Student: The target is an HTH-type FeoC domain-containing transcriptional regulator from Vibrionaceae, possibly just one domain of it: MILQQLKQYIEQHGRSSRSNLATHFGMSADGVEAMLAVWIRKGLIGKELVGCDSDGCCQSAKEVWYRCLDANELSVTVMR

The starting binder is a nanobody: EVQLVESGGGLVQPGRSLTLSCAASGFTIGSYLWGWYRQAPGKQRELVAAIIGGGRTYADSVKGRFTISRDNAKNSIYLQMNSLRPEDTALYYCAAEPIEADDDPDYWGQGTQVTVSS

Where do they meet?

Tutor: The site comprises the target's N-terminus, M1 to Q4, a loop from G26 to S28, and a helical surface bearing M35, V38 and K42. Numbering runs sequentially along each chain, with no antibody scheme.

The binder's Y37, A95, E97, D106 and W108 surround target M1, and E97 hydrogen-bonds to the target backbone at I2, L3 and Q4. Binder L33 lies against target I2, L3 and M35, while binder D60 meets the loop and CDR3 reaches target K42. All structures and binding effects here are computed predictions, not experimental measurements.

Student: What does G53D do in CDR2?

Tutor: It is predicted to improve binding, and this mutant becomes the running best. Neither glycine nor aspartate holds a steady contact with the target, so the benefit is probably indirect. Elsewhere, binder T57 gains packing against target M27 and G31. Binder L47 and I52 lose their packing against target M35 and V38 respectively, and binder D60 gives up a hydrogen bond to the target's S28 backbone. Replacing a flexible glycine may alter how CDR2 sits.

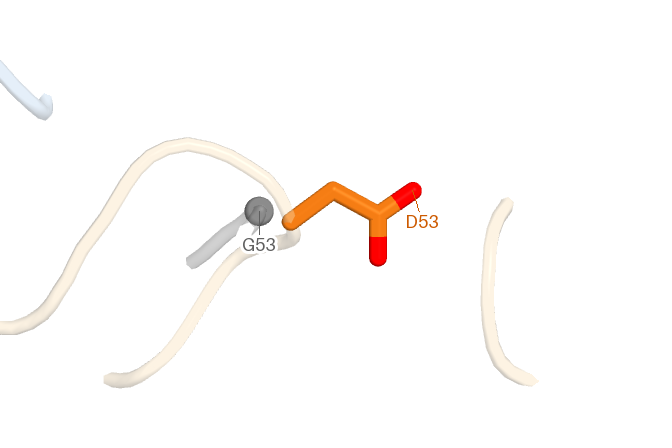
G53D, with no target residue near enough to draw; close-ups show the old side chain in gray, the new in orange and target residues in blue. Each close-up shows one of several predicted models, with close polar atoms joined by dashes; some don't hold up in repeat predictions, and the text doesn't count them.

Student: What about T57E, also in CDR2?

Tutor: This substitution is predicted to impair binding, so threonine stays. Glutamate still lies against target G31 and M35 but loses M27, although binder Y37 picks up packing with target I2. A charged group probably suits this methionine-rich patch poorly.

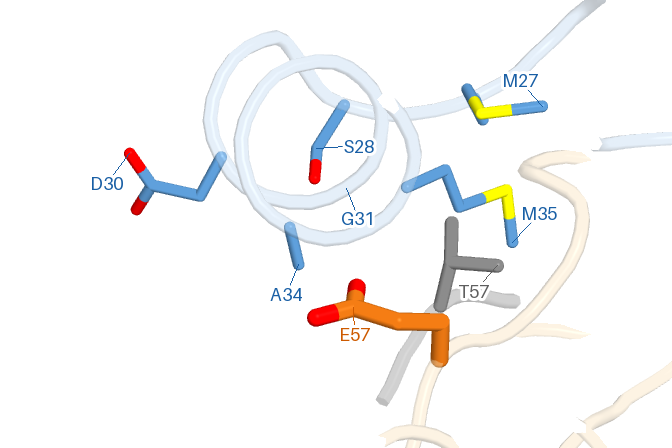
T57E beside target M27, G31, A34 and M35.

Student: And E97V in CDR3?

Tutor: Valine is predicted to impair binding severely. Glutamate touches target M1 and L3 and hydrogen-bonds to the backbone from I2 to Q4, whereas the mutant cannot be placed reliably on the target. Backbone NH groups at the start of a helix lack their usual partners, which makes a carboxylate a natural match. Valine cannot accept those bonds, a likely reason for the loss.

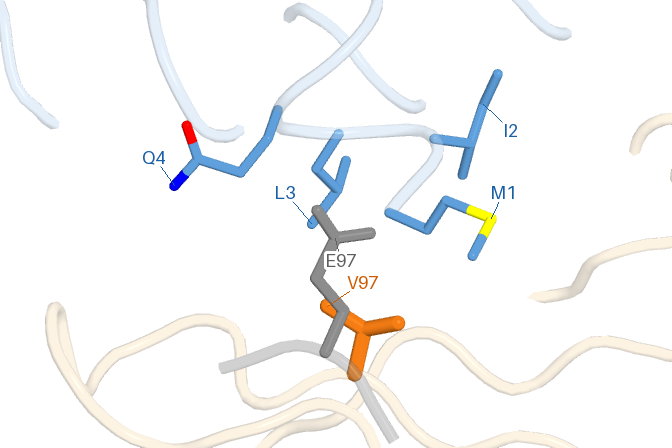
E97V with target M1, I2, L3 and Q4.

Student: How does E97W compare with the running best?

Tutor: It is predicted to impair binding. The binder adopts a different pose, with tryptophan against target I2, L3 and M35. Glutamate's hydrogen bonds and its contact with target M1 are gone, and the new hydrophobic packing apparently does not make up for them.

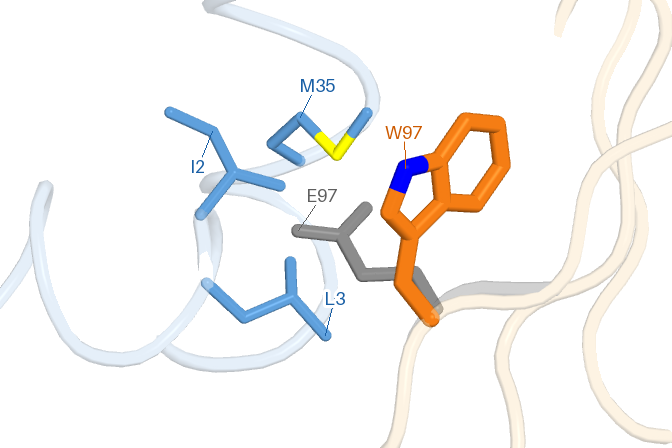
E97W with target I2, L3 and M35, the old binder superimposed on the new pose.

Student: And tyrosine there, E97Y?

Tutor: That is predicted to impair binding greatly, so E97 stays. The ring also rests on target I2, L3 and M35, without restoring the bonds to the backbone. As the pose shifts, binder L33 loses target I2 and binder A95 loses target M1. Together, these mutants suggest that the position needs glutamate's hydrogen bonding more than added bulk.

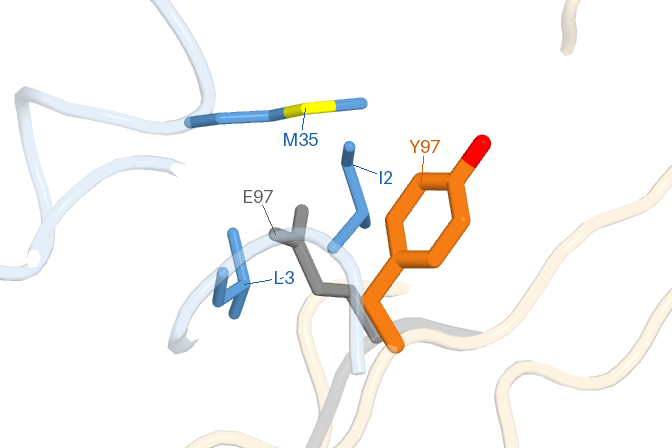
E97Y with target I2, L3 and M35, the old binder overlaid on the new pose.

Student: What happens with L33Y in CDR1?

Tutor: The substitution is predicted to impair binding sharply and is dropped. Leucine fits against the hydrophobic cluster of target I2, L3 and M35, but tyrosine yields no trustworthy arrangement of the complex. Its larger, rigid ring and polar tip may be hard to accommodate there.

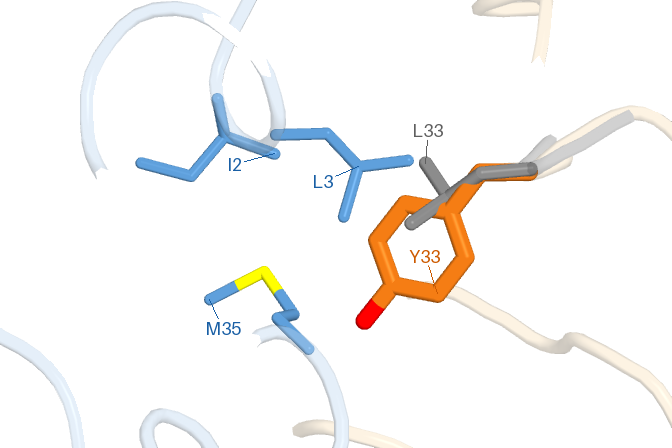
L33Y with target I2, L3 and M35.

Student: What about exchanging aromatics in CDR2, with Y58W?

Tutor: Tryptophan is predicted to impair binding, so tyrosine remains. Either ring only grazes the target loop at G26, M27 and S28, and the contacts do not explain the difference.

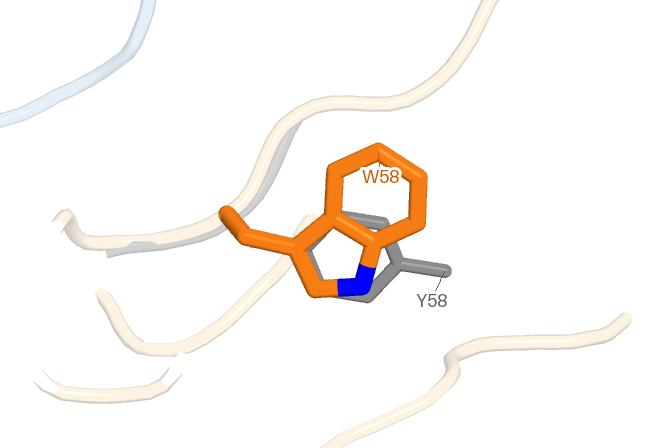
Y58W, with no target residue close enough to show.

Student: How does A96G in CDR3 fare?

Tutor: Removing that methyl group is predicted to impair binding, and alanine is kept. Both residues merely brush target M1. Elsewhere, binder I52 regains packing with target V38 while binder T57 loses target M27. Glycine might loosen the backbone beside the binder's E97, though that is only an inference.

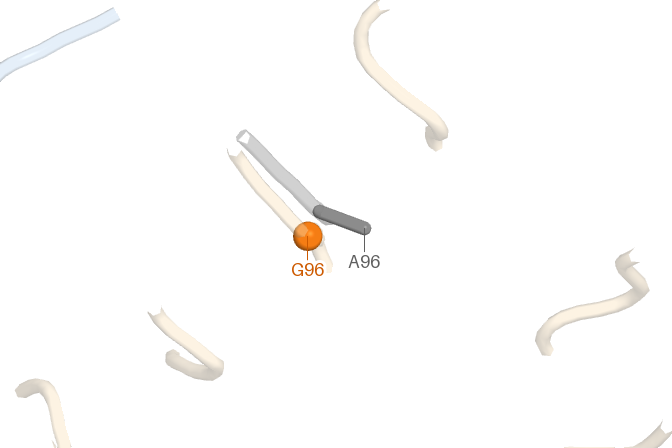
A96G, with no target residue within drawing range.

Student: Back in CDR2, what does T57L do?

Tutor: Predicted binding is essentially unchanged. Leucine keeps threonine's contacts with target M27, G31 and M35 and adds V32. Binder L47 now meets target M27, binder I52 presses on target M35, and binder Y58 forms a backbone-to-backbone hydrogen bond with target S28. The patch seems to tolerate leucine, but extra contacts need not mean a better design. The running best keeps T57.

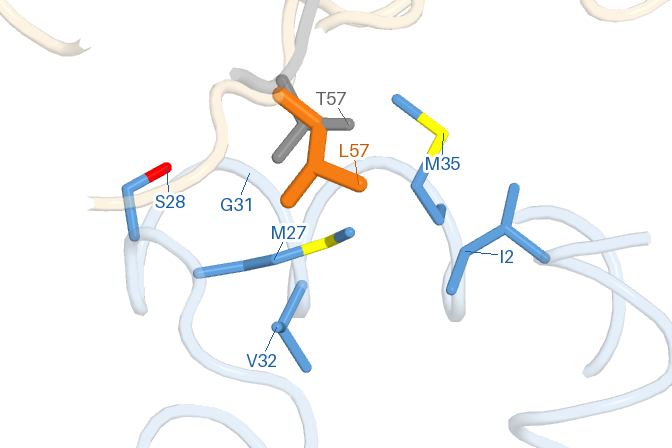
T57L among target I2, M27, S28, G31, V32 and M35.

Student: And D106S in CDR3?

Tutor: Serine is predicted to improve binding, and it joins G53D in the running best. Both residues lie against target M1, so the contacts offer no clear explanation. A small neutral group may be easier to bury beside methionine, or it may avoid repulsion with the binder's nearby E97.

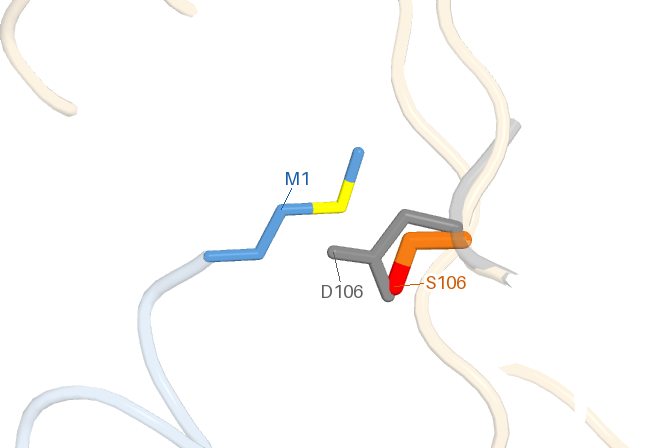
D106S next to target M1.

Student: What comes of I52V in CDR2?

Tutor: This mutant is predicted to improve binding and becomes the running best. Isoleucine only skims target M35 and V38, whereas valine settles against V38. Binder K63, in the framework, also gains a hydrogen bond to target S28. Trimming a carbon may let the surfaces sit together more comfortably while keeping the position hydrophobic.

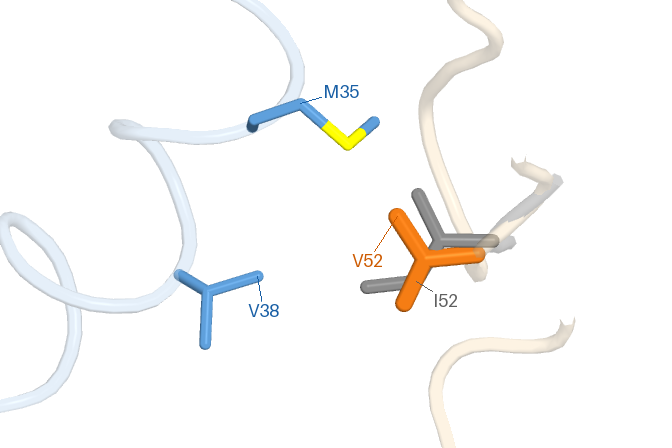
I52V with target M35 and V38.

Student: With those substitutions in place, what does T57I do?

Tutor: It is predicted to impair binding substantially and is not kept. Isoleucine retains target G31 and M35 but loses M27. Binder V52 also parts from target V38, and binder K63 loses its bond to target S28. Threonine and leucine both reach M27, while glutamate and isoleucine do not, so a shape that preserves this contact seems to matter more than hydrophobicity alone.

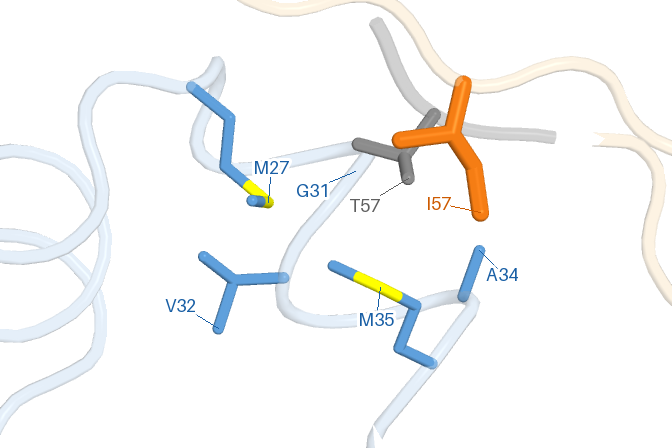
T57I with target M27, G31, V32, A34 and M35.

Student: What about L33K in CDR1?

Tutor: Lysine is predicted to impair binding severely, so leucine stays. In place of leucine's packing against target I2, L3 and M35, there is no dependable bound structure. Burying a charge among those side chains would be costly. Taken with tyrosine, this suggests a need for a nonpolar residue of moderate size.

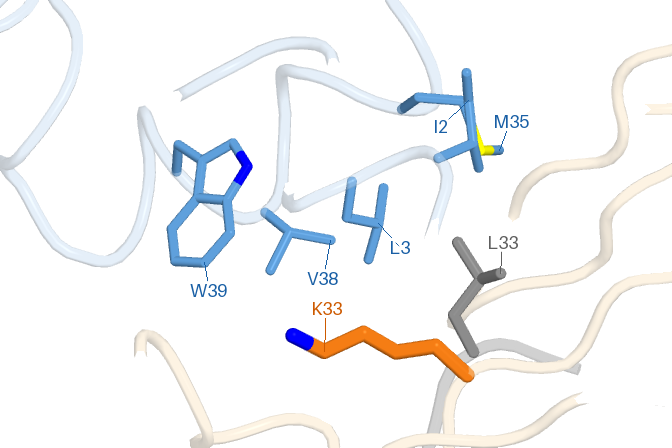
L33K with target I2, L3, M35, V38 and W39.

Student: How does P98S in CDR3 turn out?

Tutor: It leaves predicted binding about where it is, and proline is retained. Each residue makes only glancing contact with target L3, and proline's rigid ring does not appear essential here.

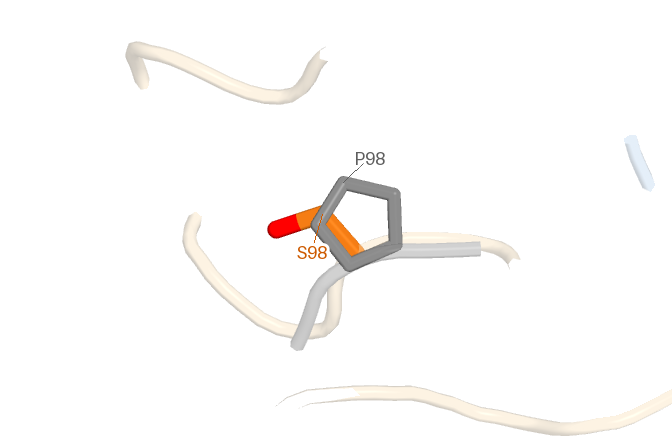
P98S, with no target residue near enough to include.

Student: And A101I, further along that loop?

Tutor: No real change in binding is predicted, so alanine stays. It scarcely reaches target K42, and isoleucine has no lasting target contact. The added hydrophobic surface seems to find no partner.

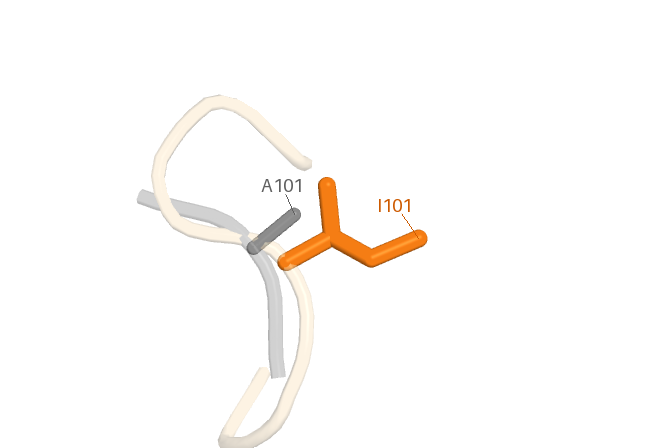
A101I, with no target residue close enough to appear.

Student: What does its neighbor do in E100L?

Tutor: Binding is predicted to stay much the same, and the running best keeps glutamate. Both residues hydrogen-bond to target K42 through their own backbone. That probably explains why the side chain can lose its negative charge without penalty, even near a lysine.

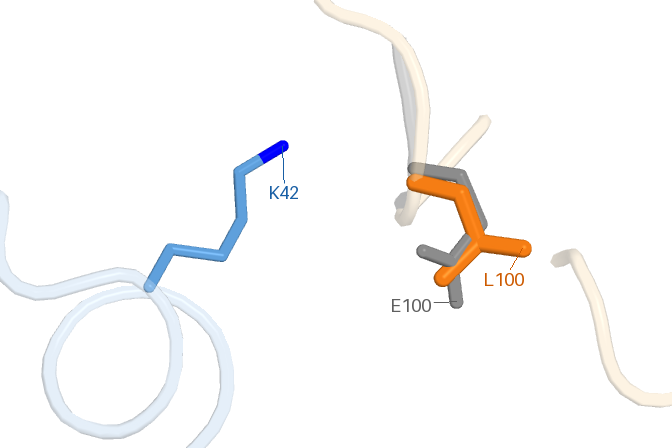
E100L beside target K42.

Student: Which design is best overall?

Tutor: The one carrying I52V/G53D/D106S. Together, these substitutions are predicted to improve binding greatly over the start, and the interface is modelled with confidence.

Its sequence is: EVQLVESGGGLVQPGRSLTLSCAASGFTIGSYLWGWYRQAPGKQRELVAAIVDGGRTYADSVKGRFTISRDNAKNSIYLQMNSLRPEDTALYYCAAEPIEADDDPSYWGQGTQVTVSS

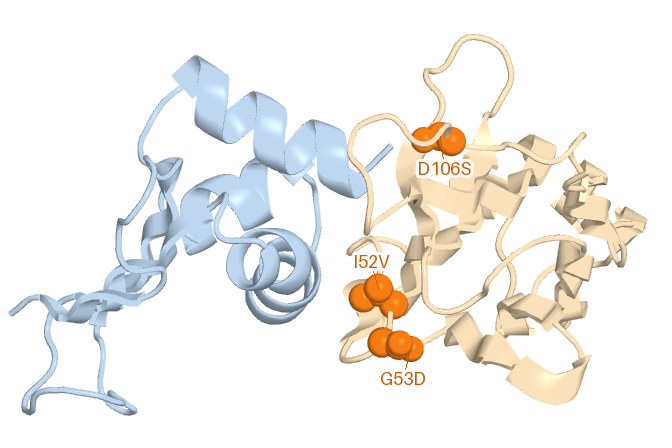
The whole final complex, with the target in pale blue, the binder in pale orange and the I52V/G53D/D106S side chains as orange spheres.

Student: So what does this target want from a binder?

Tutor: The predictions favor a glutamate at binder position 97, hydrogen-bonding to the target's N-terminal backbone, and a leucine at 33 against target I2, L3 and M35. Around target M1, they prefer serine to aspartate at binder position 106, alongside Y37, A95 and W108, which these mutants leave untested.

In CDR2, they favor valine at 52 against target V38, aspartate over glycine at 53, and threonine or leucine at 57, reaching target M27 as well as G31 and M35. Binder D60 and K63 hold the target loop, and the CDR3 backbone meets target K42. Binder positions 98, 100 and 101 tolerate the substitutions tried but gain nothing.

On the binder, the predictions argue against valine or aromatics at 97, tyrosine or lysine at 33, glutamate or isoleucine at 57, tryptophan at 58 and glycine at 96. Overall, they favor a carboxylate for the target's exposed backbone and well-fitting, modestly sized side chains for its hydrophobic face.